Antibody substitutions against a heavy-metal-associated domain

The target's only tryptophan sits in a loop at the binding site, between a lysine-rich helix and a helical stretch bearing aspartates. The target is a heavy-metal-associated domain-containing protein from Bacillales, possibly just one domain of it, and the binder is an antibody Fv. All structures and effects described here are computational predictions, judged at the interface, and none is measured.

Target sequence: MHTERISVTGMKDENDAKKVSKTLHNVWGIQQAEVSLQKGEALVSYDEKAASLVDFQQAIRDLGYEVAFAHDPFHADMK

Starting heavy-chain and light-chain sequences: VH: QVQLQQPGAELVKPGASVKLSCKASGYTFTDYDINWVKQRPGQGLEWIGNIYTSNGDTNYNERFKSKATLTVDTSSSTAYMQLSSLTSDDSAVYYCAREDEFSGIIDYWGQGTLVTVSA VL: EIVMTQAAPSVPVTPGESVSISCRSSKSNTKPYMINNLYWFLQRPGQSPQLLIYRVSNRHSGVPDRFSGSGSGTAFTLRISRVEAEDVGVYYCLQDFLEVMTFGAGTKLELK

The predicted pose of the binder on its target:
């Protein structure tokens, strides 16, 4: 079980956040999803045997929102 | 206790319009979206569309886009569907069903309204 | 556009038997992620539909554990162990794909 944060841009109101939330809950492997309009982010908990972070990121992109890259190559994160 | 109250029946004439109601009680209306579903006698279920109760945004099945108009009145916790230009093909039971706005789970249905279109 | 196919329009069964009901989506899984937005509803005679299974395999609250869902991609199955008389009715699958919902035509479960 992994829990990851996804930065989401393009959510303008609560209906955008609801669309993202519904879509994340429909991706295979999801356990829990929480979407915050105020923070511009989604928190996903998922079964890493069934899915990877890229799956949830792509589902958000397919709705028409942008997923900000969390990694800064200059600061190469260890995780 | 959750309830979605729908009138039992509506008798209407061809060419007219009808506005069907779905009154919610027992929960916070704006936490759930409302879906509308058609079932012709002896036939299966057809999704018409849904409406986001918080702001009135809609998604329609393309087959119903010119037939159905979905609205909400949050002050009365009521969703509406107007069917226009009625024909005998519109004779059916019409259900409303609530959908959790964040999880997308459709967990409760009204009892349905039987619409009969006859001269 | 998605078509949901329930190939069997009816399934006769003896009480106590186990049965499976199939649902197939016309949409192939060509996305880099799999969608698990498949639902099962039961409509008993003269009643509105009621939720049995959401997201392929999750039982709704109060649904007996003799109901189970499985599948992935385009092929999904509802299994009913030890069928009881109260299980009679029409079973519908539903898929939500990008805010568009499509029902299967239904499979009627009948006691012999």
């Amino acid at each position: 079980m992994h829990t990851e944060r996804i930065s989401v841009t393009g959510m303008k109101d609560e209906n955008d956040a609801k669309k993202v939330s519904k879509t994340l809950h429909n991706v295979w492997g999801i356990q829990q999803a929480e979407v915050s309009l105020q923070k511009g982010e989604a928190l996903v908990s998922y079964d890493e045997k069934a899915a990877s972070l890229v799956d949830f990121q792509q589902a958000i992109r397919d709705l028409g929102y942008e997923v900000a890259f969390a990694h800064d190559p200059f600061h190469a994160d260890m995780k | 206790q959750v309830q979605l109250q729908q009138p039992g029946a509506e008798l209407v004439k061809p060419g007219a319009s009808v506005k069907l109601s779905c009154k919610a009680s027992g929960y916070t209306f704006t936490d759930y979206d409302i879906n509308w579903v058609k079932q012709r006698p002896g036939q299966g279920l057809e999704w018409i569309g849904n409406i986001y109760t918080s702001n009135g945004d809609t998604n329609y099945n393309e087959r119903f886009k010119s037939k159905a108009t979905l609205t909400v009145d949050t002050s009365s916790s009521t969703a509406y569907m107007q069917l226009s230009s009625l024909t005998s093909d519109d004779s059916a039971v019409y259900y409303c069903a609530r959908e959790d706005e964040f999880s997308g789970i459709i967990d409760y249905w009204g009892q349905g309204t039987l619409v009969t279109v006859s001269a | 556009e998605i078509v949901m196919t329930q190939a069997a329009p009816s399934v006769p069964v003896t009480p106590g038997e186990s049965v499976s009901i199939s649902c197939r989506s016309s949409k192939s899984n060509t996305k880099p992620y799999m969608i698990n937005n498949l639902y099962w509803f039961l409509q008993r005679p003269g009643q509105s539909p009621q939720l049995l299974i959401y997201r392929v395999s999750n039982r709704h609250s109060g649904v007996p554990d003799r109901f189970s869902g499985s599948g992935s991609g385009t092929a999904f199955t509802l299994r009913i162990s030890r069928v009881e008389a109260e299980d009679v009715g029409v079973y519908y699958c539903l898929q939500d794909f990008l805010e568009v919902m499509t029902f299967g035509a239904g499979t009627k479960l009948e006691l012999k």

Numbering runs sequentially along each chain. Each variant is compared with the reference, the best design so far, which is initially the starting Fv.

What does heavy-chain Asp100Asn do? This CDR-H3 aspartate only grazes target Lys22. Affinity is expected to stay about the same. Asparagine grazes the same lysine, suggesting that the charge contributes little, although light-chain Asn36 loses a hydrogen bond to the target's Val27 backbone.

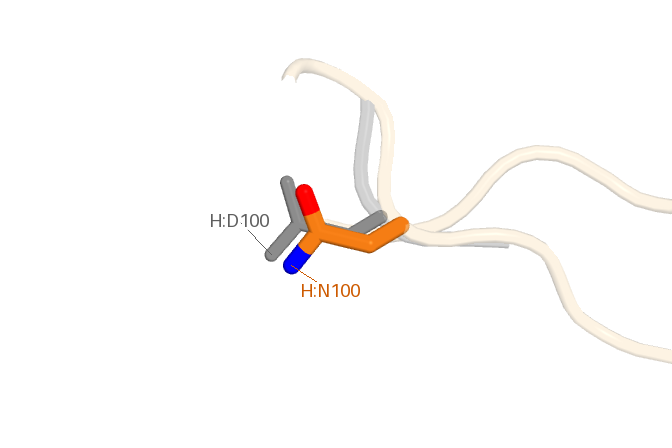
Heavy-chain Asp100Asn has no target residue close enough to draw; in the close-ups, the old side chain is gray, the new one orange and target residues blue. Here and below, any dashes link polar atoms that lie close in one sampled model; some don't hold up in repeat predictions, and the text doesn't count them.

What happens with light-chain Glu99Gly? The glutamate, in CDR-L3, makes slight contact with target Lys19. Binding is predicted to be essentially unchanged. Glycine has no steady contact, and the same Asn36 hydrogen bond disappears, so neither seems essential in this design.

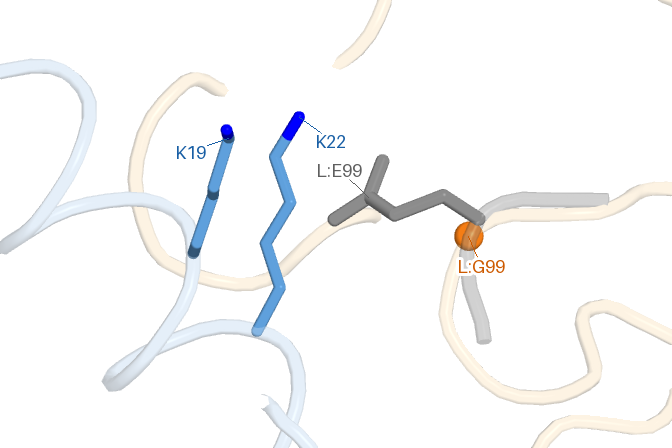
Light-chain Glu99Gly is shown with target Lys19 and Lys22.

How does heavy-chain Tyr52Glu fare? The CDR-H2 tyrosine rests against target Asn15 and Lys19. Little change in affinity is expected. Glutamate merely brushes Asn15, while light-chain Asp96 replaces heavy-chain Asp33 in a salt bridge with target Lys22. The ring appears dispensable, and the new acid finds no lysine partner.

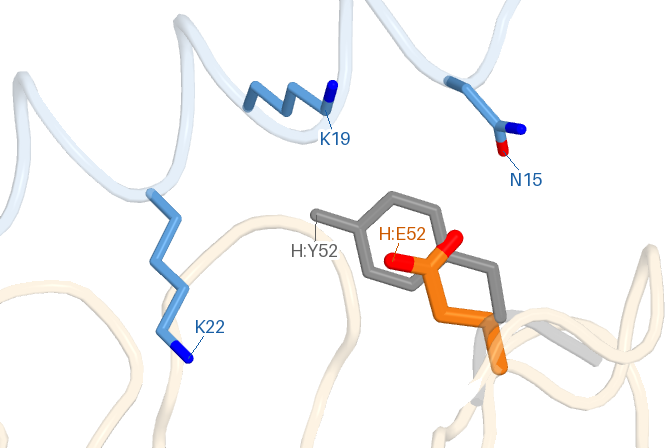
Heavy-chain Tyr52Glu is shown with target Asn15, Lys19 and Lys22.

What about light-chain Asn37Thr? This CDR-L1 asparagine lies against target Asn26. The variant is predicted to bind much like the reference. Threonine, similarly small and polar, keeps the contact. Light-chain Asn36 gains a hydrogen bond to the target's His25 backbone and light-chain Glu99 a salt bridge to target Lys22, without evident benefit.

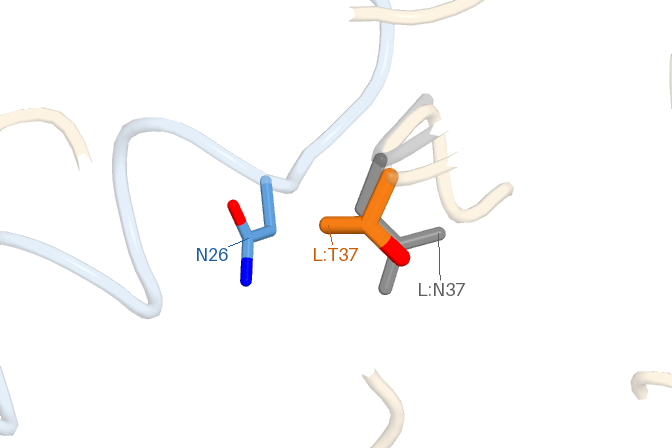
Light-chain Asn37Thr is shown with target Asn26.

What follows from light-chain Arg55Leu? The CDR-L2 arginine leans on target His25 and hydrogen-bonds to its backbone. Predicted binding holds roughly level. Leucine hardly reaches His25, and other interactions lapse, including the salt bridge from light-chain Lys31 to target Asp62. The contacts do not explain this tolerance.

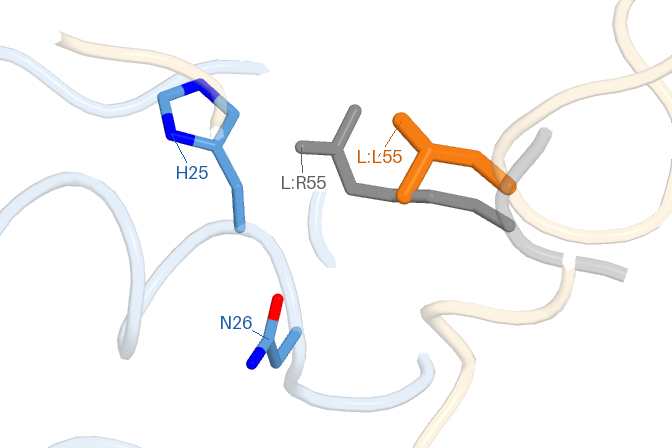
Light-chain Arg55Leu is shown with target His25 and Asn26.

Does heavy-chain Asn55Thr make a difference? The asparagine, in CDR-H2, skims target Asp13 and Asn15. No clear shift in affinity is expected. Threonine settles against Asn15 and hydrogen-bonds to it, but such a bond may do little more than replace one with water. The starting design remains the reference.

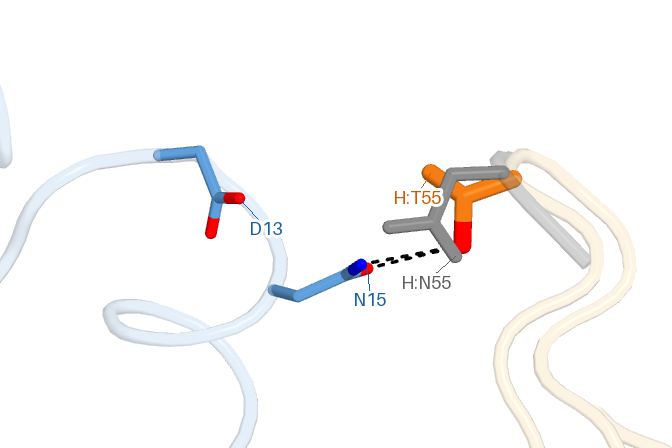
Heavy-chain Asn55Thr is shown with target Asp13 and Asn15.

What is the effect of light-chain Leu98Val? This CDR-L3 leucine has only marginal contact with target Leu63. The substitution is predicted to strengthen binding and enters the reference. Valine lightly touches target Lys22, Thr23 and Asn26, while heavy-chain Asp33 loses its salt bridge to Lys22 and light-chain Tyr33 its packing against target Asp62. The shorter side chain may let the Fv seat differently, though the contacts offer no clear explanation.

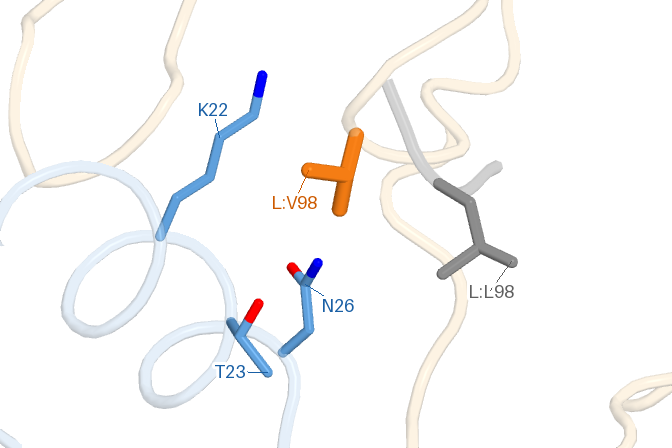
Light-chain Leu98Val is shown with target Lys22, Thr23 and Asn26, with the old binder laid onto the new pose.

Where does light-chain Tyr33Gly lead? The CDR-L1 tyrosine nestles against target Val27, Asp55, Gln58 and Ala59 and hydrogen-bonds to Asp62. This variant is expected to reduce affinity and is set aside. Its placement on the target is too uncertain to read contacts from. Plausibly, glycine both strips away a broad contact surface and loosens the loop.

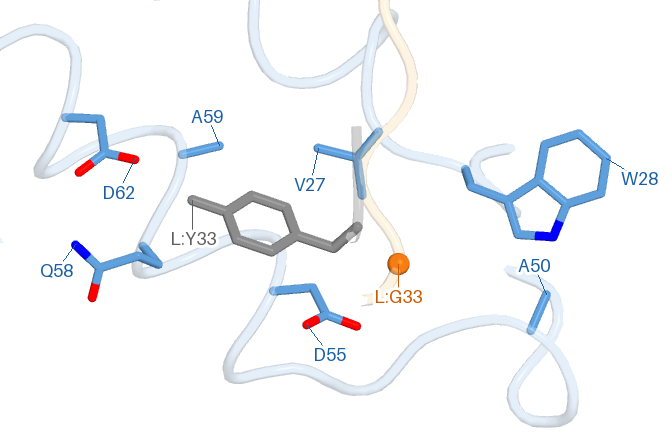
Light-chain Tyr33Gly is shown with target residues including Val27, Asp55, Gln58, Ala59 and Asp62.

How does light-chain Glu99Val compare? In the current reference, this glutamate forms a salt bridge with target Lys19. Valine is predicted to weaken binding and is not kept. No reliable binding arrangement emerges, so the cause is uncertain. Since glycine was tolerated earlier, charge alone is an incomplete explanation: the bridge may matter more beside light-chain Val98, or a branched hydrophobic residue may suit the loop poorly.

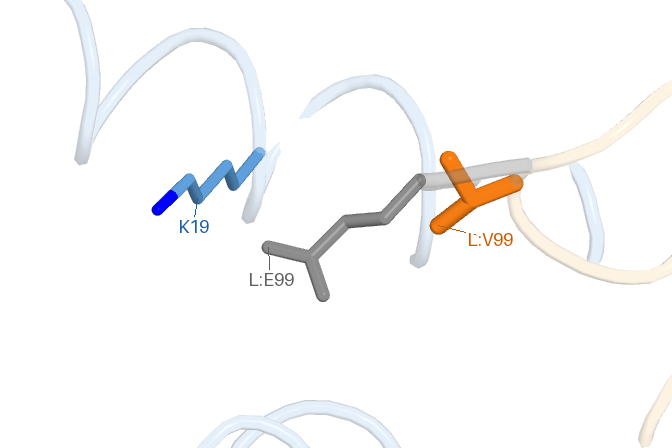
Light-chain Glu99Val is shown with target Lys19.

What comes of heavy-chain Glu101Ser? The CDR-H3 glutamate lies along target Lys18 and forms a salt bridge with it. The change is expected to enhance affinity and is carried forward. Serine still contacts Lys18, which loses its bridge to heavy-chain Asp33 as well but gains a hydrogen bond to the backbone of heavy-chain Thr30. A smaller neighbor may let the lysine settle better, and exposed salt bridges often barely repay the cost of shedding water.

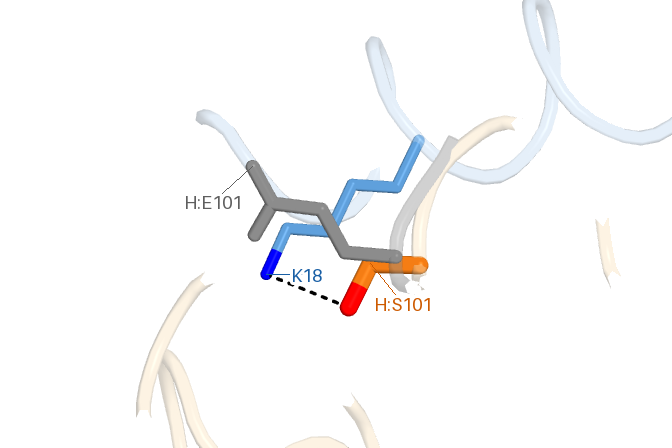
Heavy-chain Glu101Ser is shown with target Lys18.

What does heavy-chain Phe102Trp change? This CDR-H3 phenylalanine sits against target Lys18 and Ser21, with its backbone hydrogen-bonded to Ser21, His25 and the Lys22 backbone. Tryptophan is predicted to strengthen binding greatly and joins the reference. It preserves those interactions and extends to target Glu14 and Ala17. The larger ring probably covers more of the helix face, outweighing a lost contact between light-chain Ile35 and target Trp28.

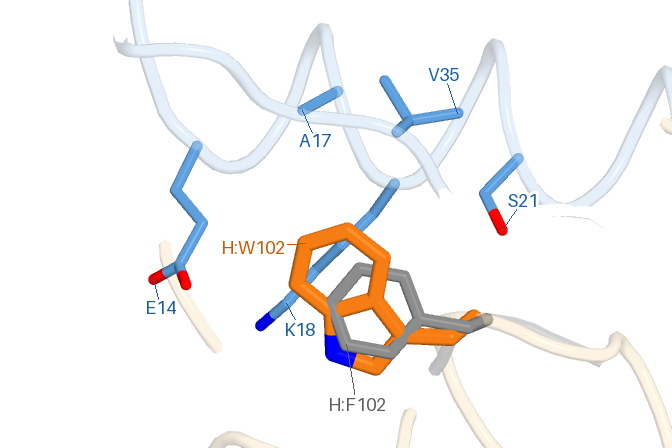
Heavy-chain Phe102Trp is shown with target Glu14, Ala17, Lys18, Ser21 and Val35.

What is the result of heavy-chain Glu99Ala? This glutamate, in CDR-H3, forms a salt bridge with target Lys22. Affinity is expected to remain similar, and the reference stands. Alanine makes no lasting contact, and light-chain Asp96 also loses its bridge to Lys22, suggesting that these charge pairs add little net stability.

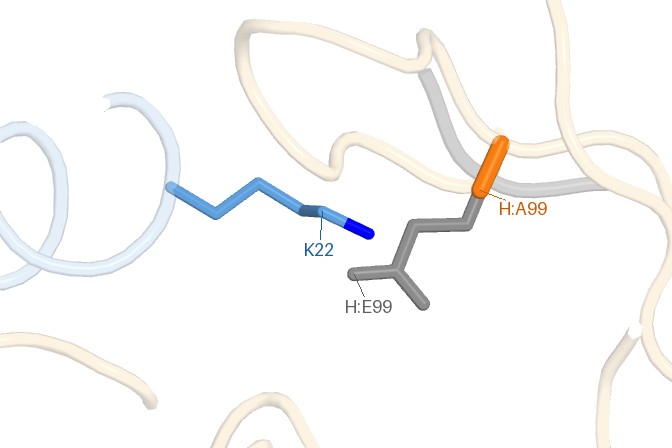
Heavy-chain Glu99Ala is shown with target Lys22.

How does heavy-chain Asp57Asn turn out? The CDR-H2 aspartate now has just a glancing contact with target Asn15. The substitution is expected to enhance affinity, giving a new reference. Asparagine has no steady target contact. Light-chain Ile35 regains its contact with target Trp28, while light-chain Lys31 and Tyr33 lose packing against target Asp62 and Val27, respectively. Removing an unpaired charge near target Asp13 and Glu14 might help, but the contacts do not establish a cause.

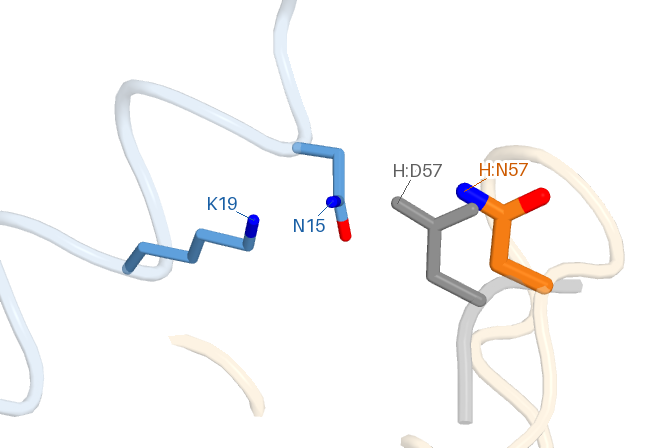
Heavy-chain Asp57Asn is shown with target Asn15 and Lys19.

And light-chain Ile35Leu? In the reference, this CDR-L1 isoleucine fits against target Asn26 and Trp28 and shares a backbone hydrogen bond with Asn26. Leucine is predicted to weaken binding, so isoleucine stays. The new residue scarcely meets Asn26, light-chain Met34 leaves target Val27, and light-chain Arg55 loses its hydrogen bonds to target His25 and Asn26. Light-chain Glu99 does gain a salt bridge to target Lys19. Isoleucine's branch near the backbone probably helps shape the loop against the target.

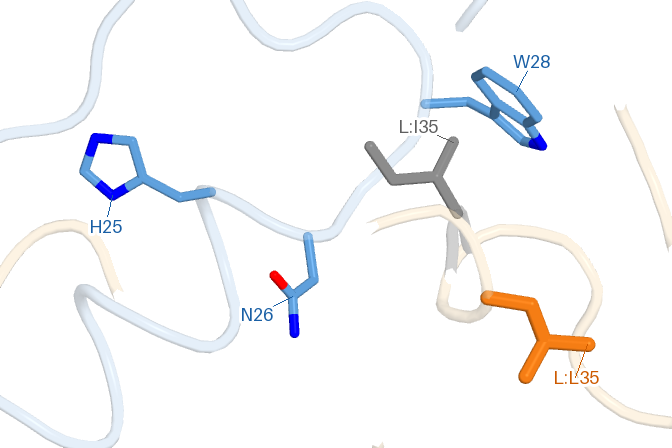
Light-chain Ile35Leu is shown with target His25, Asn26 and Trp28.

What happens under light-chain Lys31Tyr? The CDR-L1 lysine forms a salt bridge with target Asp62. The variant is expected to reduce affinity and is dropped. Tyrosine rests on target Gln58 instead, and the loop's contacts shift: light-chain Tyr33 loses its backbone bond to target Trp28, Met34 leaves target Asn26 and Val27, and Asn36 engages Asn26 and Trp28. This rearrangement may matter more than the salt bridge, whose loss was tolerated in light-chain Arg55Leu.

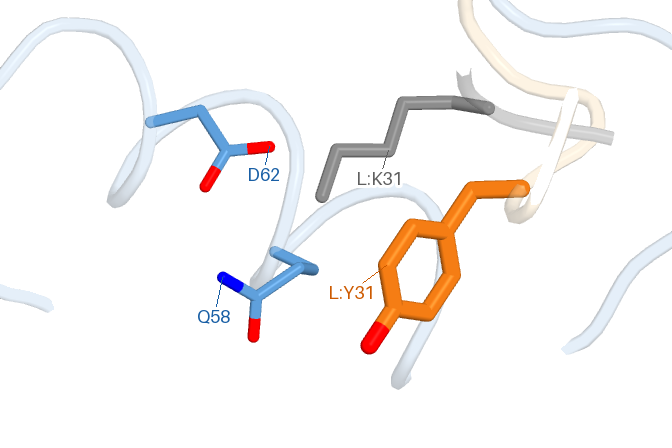
Light-chain Lys31Tyr is shown with target Gln58 and Asp62.

How does heavy-chain Glu99Asp perform? The reference glutamate still pairs with target Lys22. The shorter acid is predicted to weaken binding and is not adopted. Yet the salt bridge survives, heavy-chain Tyr52 gains contact with target Asn15, and light-chain Glu99 pairs with target Lys19. The contacts leave the result unexplained. Given that alanine was tolerated, a charge held nearer the backbone may be more costly than none.

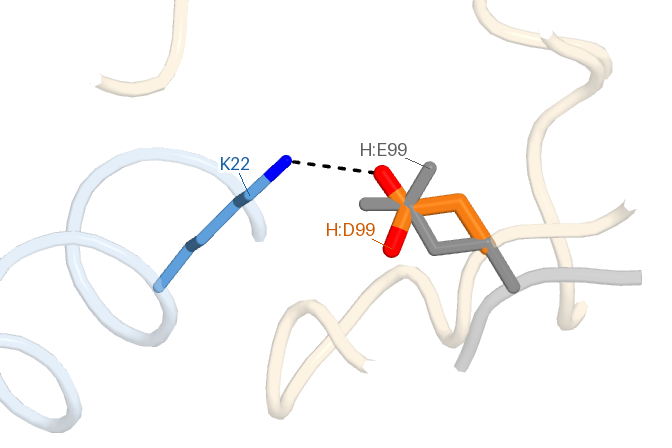
Heavy-chain Glu99Asp is shown with target Lys22.

What does light-chain Tyr33His bring? The tyrosine now lies against target Asp55 and Gln58, hydrogen-bonds to Asp62 and shares a backbone bond with Trp28. Binding is predicted to be comparable, so the reference is retained. Histidine keeps the backbone bond and both touches and hydrogen-bonds to Asp55. Unlike glycine, another polar ring seems able to serve this acidic patch.

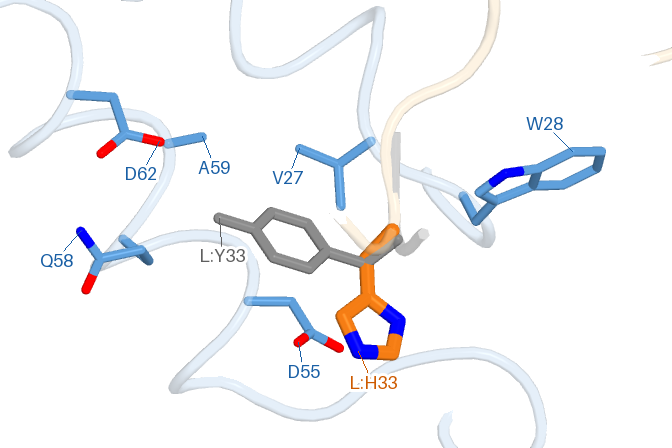
Light-chain Tyr33His is shown with target residues including Trp28, Asp55, Gln58 and Asp62.

The best design overall combines light-chain Leu98Val with heavy-chain Glu101Ser + Phe102Trp + Asp57Asn. It is predicted to bind far more strongly than the starting Fv, and its interface is modelled with confidence.

Final sequences: VH: QVQLQQPGAELVKPGASVKLSCKASGYTFTDYDINWVKQRPGQGLEWIGNIYTSNGNTNYNERFKSKATLTVDTSSSTAYMQLSSLTSDDSAVYYCAREDSWSGIIDYWGQGTLVTVSA VL: EIVMTQAAPSVPVTPGESVSISCRSSKSNTKPYMINNLYWFLQRPGQSPQLLIYRVSNRHSGVPDRFSGSGSGTAFTLRISRVEAEDVGVYYCLQDFVEVMTFGAGTKLELK

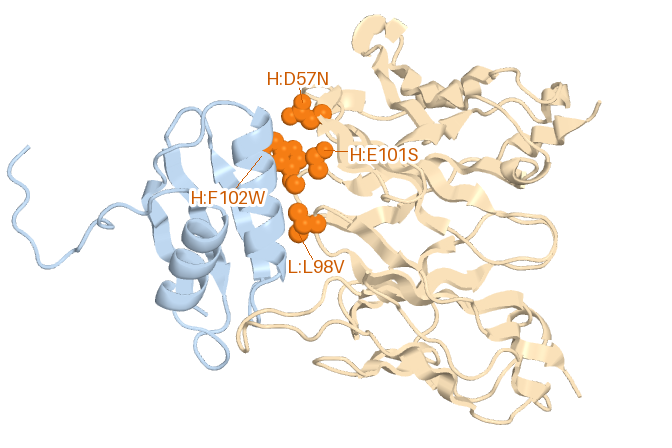
The whole final complex is shown with the target pale blue, the binder pale orange and side chains that differ from the start as orange spheres.

What, then, does this target want from a binder? In CDR-H3, the predictions favor tryptophan at heavy-chain 102, its ring spanning target Glu14, Ala17, Lys18 and Ser21 and its backbone bonded to the helix, beside a small, neutral serine at 101. In CDR-L1, they favor lysine at light-chain 31 facing target Asp62, a polar ring such as tyrosine or histidine at 33, and isoleucine at 35, with the loop's backbone bonded to target Asn26 and Trp28. Valine at light-chain 98 and asparagine at heavy-chain 57 are also preferred, for less certain reasons.

The predictions argue against tyrosine at light-chain 31, glycine at 33, leucine at 35 and valine at 99, and against aspartate at heavy-chain 99. Although the target's lysines invite acidic partners, salt bridges to them are a poor guide to predicted affinity. Broad aromatic coverage of the helix and a well-fitted CDR-L1 loop appear to matter more.